The antibody covers a mostly helical surface of SycN, a chaperone from Yersinia enterocolitica, where hydrophobic side chains lie among polar and charged ones, bordered by loops and a strand.

SycN sequence: MSWIEPIISHFCQDLGVPTSSPLSPLIQLEMAQSGTLQLEQHGATLTLWLARSLAWHRCEDAMVKALTLTAAQKSGTLPLRAGWLGESQLVLFVSLDERSLTLPLLHQAFEQLLRLQQEVLAP

Starting antibody Fv: VH: EVQLVQSGAEVKKPGSSVKVSCKASGGFFIYFRISWVRQAPGQGLEWMGAINFYFLSTNYAQKFQGRVTITADESTSTAYMELSSLRSEDTAVYYCARFVYGGEDDPYWGQGTLVTVSS VL: NFMLTQPHSVSESPGKTVTISCTRSSGDEGLLIMQWYQQRPGSAPTTVIYERRPRYSGVPDRFSGSIDSSSNSASLTISGLKTEDEADYYCQSSDGSSGQPVFGGGTKLTVL

Computed backbone of the complex, before any changes:
Amino acid sequence: MSWIEPIISHFCQDLGVPTSSPLSPLIQLEMAQSGTLQLEQHGATLTLWLARSLAWHRCEDAMVKALTLTAAQKSGTLPLRAGWLGESQLVLFVSLDERSLTLPLLHQAFEQLLRLQQEVLAP
Amino acid sequence: EVQLVQSGAEVKKPGSSVKVSCKASGGFFIYFRISWVRQAPGQGLEWMGAINFYFLSTNYAQKFQGRVTITADESTSTAYMELSSLRSEDTAVYYCARFVYGGEDDPYWGQGTLVTVSS
Amino acid sequence: NFMLTQPHSVSESPGKTVTISCTRSSGDEGLLIMQWYQQRPGSAPTTVIYERRPRYSGVPDRFSGSIDSSSNSASLTISGLKTEDEADYYCQSSDGSSGQPVFGGGTKLTVL
Repeated sequence: MSWIEPIISHFCQDLGVPTSSPLSPLIQLEMAQSGTLQLEQHGATLTLWLARSLAWHRCEDAMVKALTLTAAQKSGTLPLRAGWLGESQLVLFVSLDERSLTLPLLHQAFEQLLRLQQEVLAP
Repeated sequence: EVQLVQSGAEVKKPGSSVKVSCKASGGFFIYFRISWVRQAPGQGLEWMGAINFYFLSTNYAQKFQGRVTITADESTSTAYMELSSLRSEDTAVYYCARFVYGGEDDPYWGQGTLVTVSS
Repeated sequence: NFMLTQPHSVSESPGKTVTISCTRSSGDEGLLIMQWYQQRPGSAPTTVIYERRPRYSGVPDRFSGSIDSSSNSASLTISGLKTEDEADYYCQSSDGSSGQPVFGGGTKLTVL
């Protein structure tokens, strides 16, 4: 637990969003238009959750596209997954092993989730 | 790939303000924090502050707190830096830059904007 | 609040090796992450080194970086010096507690 806290703290400061000490097992960061990023520590796993509410008429097409894109992901990408929360929230996520966590890996994970969200929502 | 294009040079009088723009274009530029760095003639680099487009969070160097305002328009991928109460020592080239924090993307610097403050 | 100290200038002959140092004034404050920038006259800076690696597009293999946490310092090493390496070099770091970047004062490299 304590050895990855400097990595998570530095990640948040790189984003320009300070965190309190000690860190919560669940950190929630609100974004202007991309929804909510959560970093969840559970066991030996750190999971990044990116959740965004969609307009009702976009939900079915977005889920189909998210499943298609996550099935198509190949070399050089993390194993991103897609899910649905309630009637209107697209949830994209990836789990990282805490024992191999690095600051670059954490940035890579977030960047890939954002890229996937934009690809899902692109016309 | 990604380009950072800044607004043109400006000549200002002491006591006035300047607002410099920095537009990001090209490629997939979805993870985006922009810093502002200035360089007075013959001097080194000085970080002024930064904004994250996705969180709209701002951070300012203490030296510029109260005089600098950094804003962004996510819809146009443009950041702005406004420096008020200009003095002759504010004469410098002002850069916007994306620093690398561990992703695979290359760092990017704007071309620079010369701001000259003279009576 | 910390400072980064660099030598004001260094010089060396073509083909030789030069090392530019960068020392952080504060004690160990957690992760030490160092970037290095090259600035040729009249140009915007470019990033050459992030920590030790990776080097960015167009940066020759003869550029390398190192970090020495015990002395709270980093070094940029340029081997096989060429005249096009003549430039100003800046180190930059931020710590994990403040997140604010600080630049070194810069080092002018002259290749004689």

All structures here are computed, and every verdict on binding is a prediction from a modelled interface, not a measurement. Numbering runs sequentially along each chain, without an antibody scheme. Antibody residues are marked heavy or light; all others belong to SycN.

## Mutant 1

Problem: What follows from heavy S57N in CDR-H2 together with heavy G102A in CDR-H3?

Solution: The modelled interface is about the same, so the starting design stays. Heavy Asn57 repeats serine's hydrogen bonds to the backbone of Leu15 and Gly16. Heavy Ala102 adds packing against His107 and Glu111, but losses elsewhere may offset it.

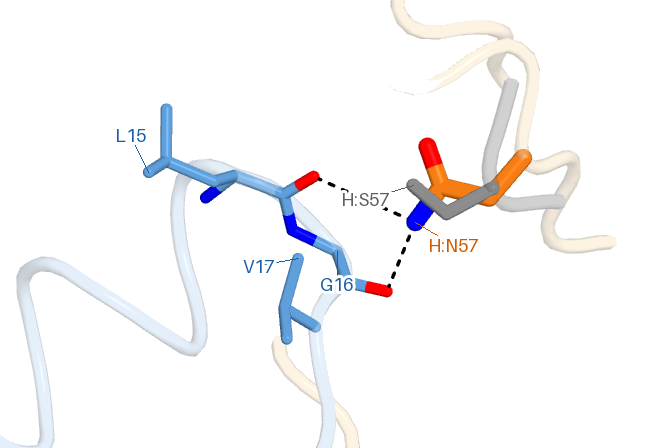
Heavy S57N beside Leu15, Gly16 and Val17, with the old side chain gray, the new one orange and SycN residues blue. Each close-up shows one of several predicted models, with close polar atoms joined by dashes; the discussion ignores those that don't recur across predictions.

## Mutant 2

Problem: How does heavy I30A, which shortens a CDR-H1 side chain, fare?

Solution: It is predicted to improve binding and is carried forward. Isoleucine lay against Arg115 and Gln118, whereas alanine makes no lasting contact. Heavy Phe28 now meets Arg115, suggesting that the smaller residue makes room for this ring.

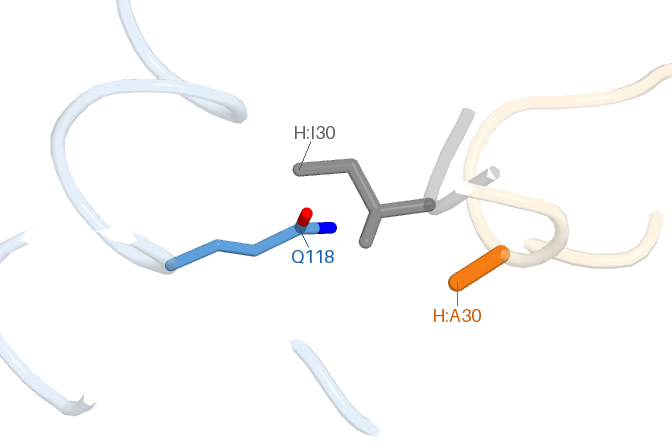
Heavy I30A near Gln118, with the old binder superimposed on the new pose.

## Mutant 3

Problem: What does light G96Y do in CDR-L3?

Solution: Predicted binding is essentially unchanged, and the mutation is left behind. Tyrosine retains the backbone hydrogen bond to Gln13 and reaches Pro6 and His10. Heavy Tyr31 and heavy Arg33 lose some packing, perhaps cancelling the gain.

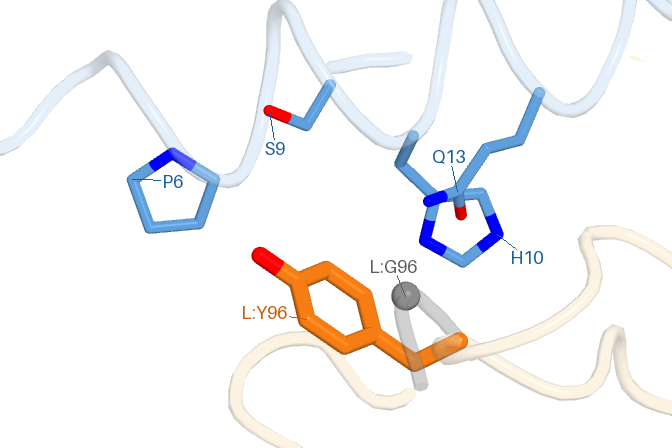
Light G96Y with Pro6, Ser9, His10 and Gln13.

## Mutant 4

Problem: What happens when heavy N59L in CDR-H2 accompanies heavy Y101S in CDR-H3?

Solution: The modelled interface deteriorates. Heavy Ser101 hydrogen-bonds to Asp14 but gives up the ring's packing against Asp14 and His107. Heavy Leu59 loses a faint contact with Gly16, and the antibody shifts. The missing ring may matter, though neither mutation is tested alone.

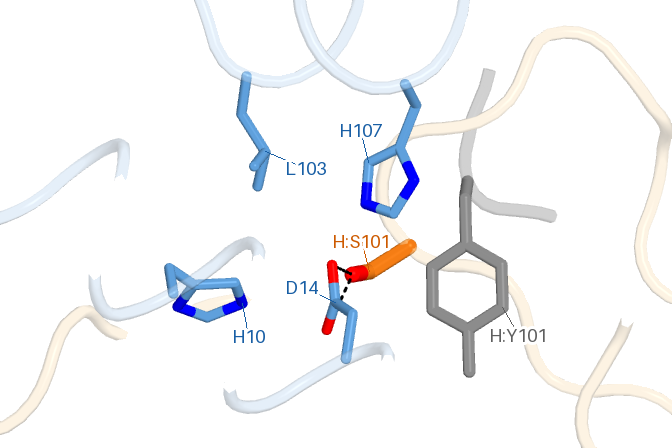
Heavy Y101S among His10, Asp14, Leu103 and His107.

## Mutant 5

Problem: How do heavy Y54M and heavy S57Q, both in CDR-H2, affect the design?

Solution: The modelled interface improves, making this the best design so far. Like tyrosine, heavy Met54 rests against Met31, Phe110 and Leu114 and shares a backbone hydrogen bond with Ala32. Heavy Gln57 trades a hydrogen bond to Gly16 for packing against Gly16 and Val17. Flexible methionine may suit the hydrophobic patch, but the gain belongs to the pair.

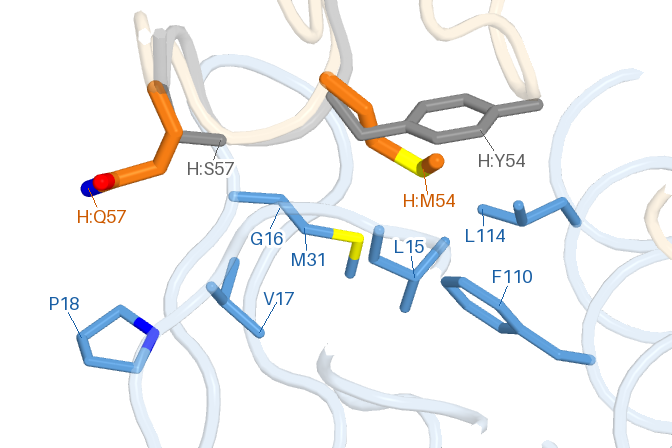
Heavy Y54M and S57Q with Gly16, Val17, Met31, Phe110 and Leu114.

## Mutant 6

Problem: What comes of pairing heavy Y101L with light G96S?

Solution: Together they are predicted to impair binding. Heavy Tyr101 lay against Asp14 and His107, while leucine only grazes His107. Light Ser96 loses the backbone hydrogen bond to Gln13. Either loss could contribute.

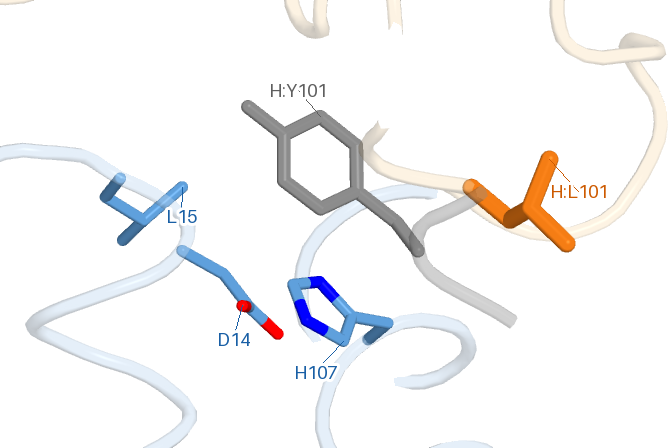
Heavy Y101L beside Asp14, Leu15 and His107.

## Mutant 7

Problem: How does the design respond to heavy M54F with light G96H?

Solution: The modelled interface deteriorates sharply. Previously, heavy Met54 occupied the hydrophobic patch and light Gly96 bonded to Gln13. The mutant cannot be placed reliably on SycN, so contacts cannot explain the result.

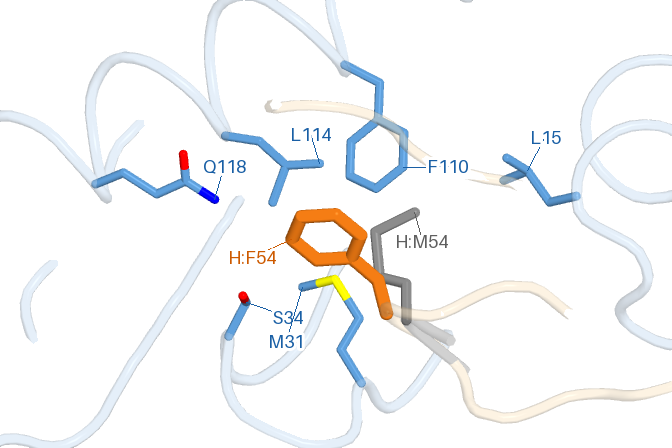
Heavy M54F with Leu15, Met31, Phe110 and Leu114.

## Mutant 8

Problem: What is the effect of light L31P and light I33Y in CDR-L1?

Solution: They are predicted to impair binding greatly. Proline abandons leucine's contact with Ile7, and tyrosine meets Gln13 instead of isoleucine's partners, His10 and Leu103. The antibody moves, and heavy Phe55 leaves Leu29 and Phe110. Lost hydrophobic packing on both chains is a plausible cause.

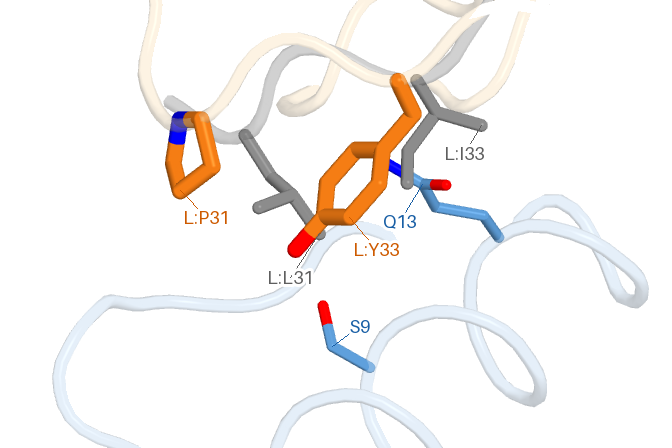
Light L31P and I33Y near Ser9 and Gln13, with the old binder superimposed on the new pose.

## Mutant 9

Problem: What does light G96Y do now that heavy Met54 and heavy Gln57 are present?

Solution: This time the modelled interface deteriorates. Tyrosine keeps the backbone bond to Gln13, packs against His10 and Gln13, and hydrogen-bonds to His10. However, heavy Met54 loses Met31, light Leu31 loses Ile7, and heavy Glu104 loses its backbone bond to Glu111. Local gains apparently carry costs elsewhere.

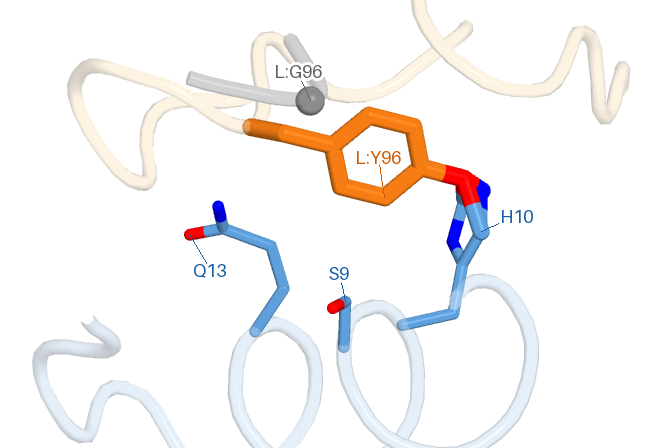
Light G96Y beside Ser9, His10 and Gln13.

## Mutant 10

Problem: How does heavy Y101L fare alone?

Solution: It is predicted to impair binding. Leucine again loses Asp14 and only brushes His107. This isolated change suggests that tyrosine's broad ring covers these polar side chains better than branched leucine can.

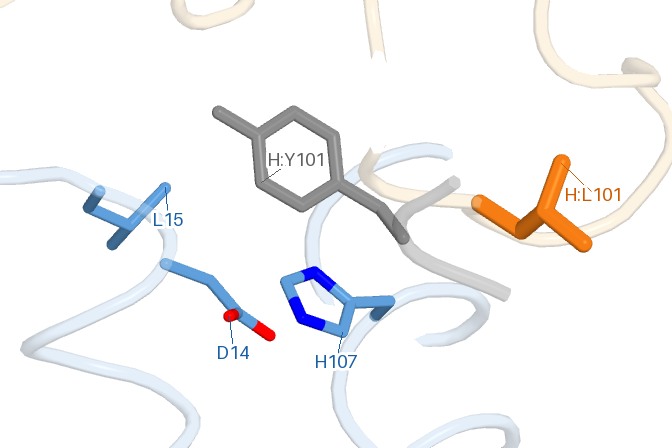
Heavy Y101L with Asp14, Leu15 and His107.

## Mutant 11

Problem: What results from heavy M54L in CDR-H2 plus light G99D in CDR-L3?

Solution: The pair is predicted to improve binding, and both are kept. Heavy Leu54 retains Phe110 and the backbone bond to Ala32, exchanging Met31 and Leu114 for Leu15. Light Asp99 rests against Gly16, whereas glycine only skimmed Gln13. The antibody shifts, and light Tyr50 gains a hydrogen bond to Asp14. The new seating may help, but neither mutation can be credited separately.

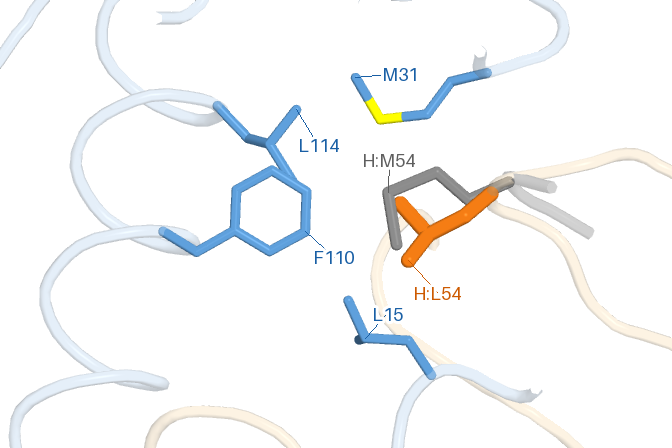
Heavy M54L among Leu15, Met31, Phe110 and Leu114.

## Mutant 12

Problem: What if heavy Y101L comes with its CDR-H3 neighbour, heavy G102R?

Solution: The modelled interface deteriorates severely. Tyrosine had covered Pro104 and His107, with glycine just reaching His107. No dependable placement emerges for the mutant, so crowding by arginine remains only a guess.

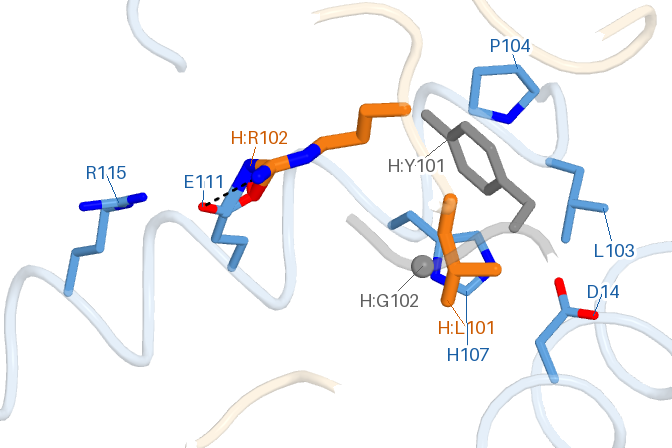
Heavy Y101L and G102R with Asp14, Pro104, His107 and Glu111.

## Mutant 13

Problem: How do heavy F28S in CDR-H1 and light R52N in CDR-L2 compare with the best design so far?

Solution: They are predicted to impair binding. Heavy Phe28 spanned Glu111, Leu114, Arg115 and Gln118, while light Arg52 lay against Pro6, Ile7 and Leu103. Neither replacement holds a contact, probably for lack of reach, and the antibody shifts.

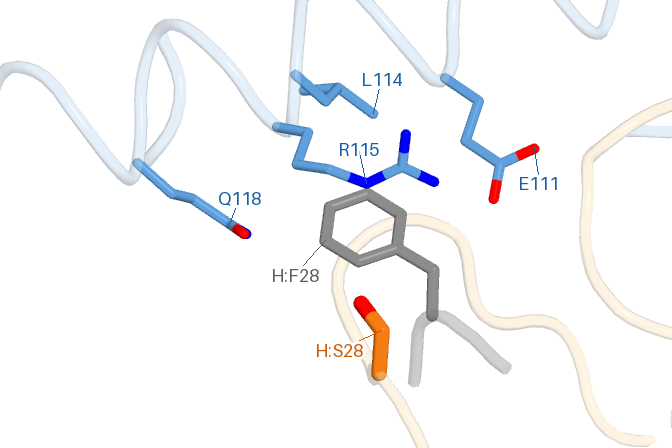
Heavy F28S beside Glu111, Leu114, Arg115 and Gln118.

## Mutant 14

Problem: What follows from heavy Y31N in CDR-H1 and light S94Y in CDR-L3?

Solution: The modelled interface deteriorates greatly. Heavy Asn31 hydrogen-bonds to His107 and Glu111 but forfeits tyrosine's packing against Leu15, Phe110 and Leu114. Light Tyr94 keeps Gln13, adding His10 and a hydrogen bond to Asp14. The antibody moves, and heavy Phe28 loses contacts. The new polar bonds seem a poor exchange for hydrophobic burial.

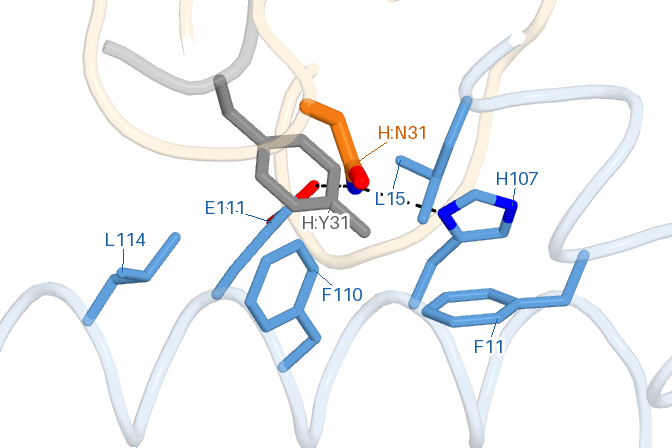
Heavy Y31N among Leu15, His107, Phe110, Glu111 and Leu114.

## The resulting design

Mutant 11 is the overall best, with predicted binding far better than at the start. It carries heavy I30A, heavy Y54L (by way of methionine), heavy S57Q and light G99D.

Final sequence: VH: EVQLVQSGAEVKKPGSSVKVSCKASGGFFAYFRISWVRQAPGQGLEWMGAINFLFLQTNYAQKFQGRVTITADESTSTAYMELSSLRSEDTAVYYCARFVYGGEDDPYWGQGTLVTVSS VL: NFMLTQPHSVSESPGKTVTISCTRSSGDEGLLIMQWYQQRPGSAPTTVIYERRPRYSGVPDRFSGSIDSSSNSASLTISGLKTEDEADYYCQSSDGSSDQPVFGGGTKLTVL

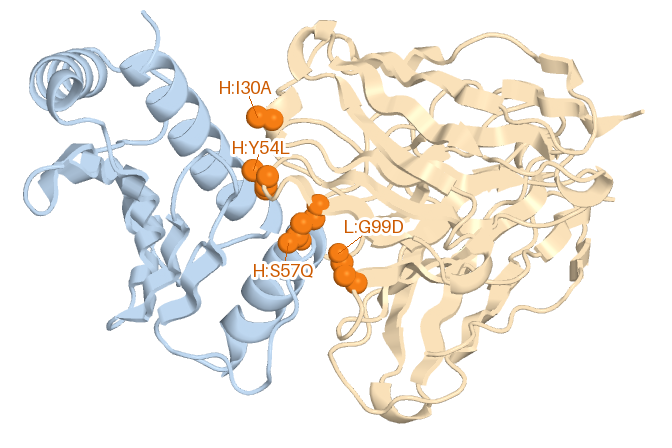
The final complex, with SycN pale blue, the antibody pale orange and side chains that differ from the start as orange spheres.

The predictions favor hydrophobic cover around Leu15, Phe110 and Leu114, supplied by rings at heavy 28, 31 and 55 and leucine at heavy 54. Hydrogen bonds from heavy Asn52 and heavy Leu54 tie CDR-H2 to SycN's backbone. Small alanine is preferred to isoleucine at heavy 30, and tyrosine to leucine at heavy 101, against His107. Light Leu31, light Ile33 and light Arg52 lay aliphatic carbon along Pro6, Ile7 and His10. Heavy Gln57 and light Asp99 are supported only as members of pairs, as is heavy Leu54.

The predictions also favor keeping glycine at light 96 and heavy 102, where no larger residue tried brings a gain. They argue against shortening the side chains that carry the interface, and especially against trading aromatic packing for extra hydrogen bonds.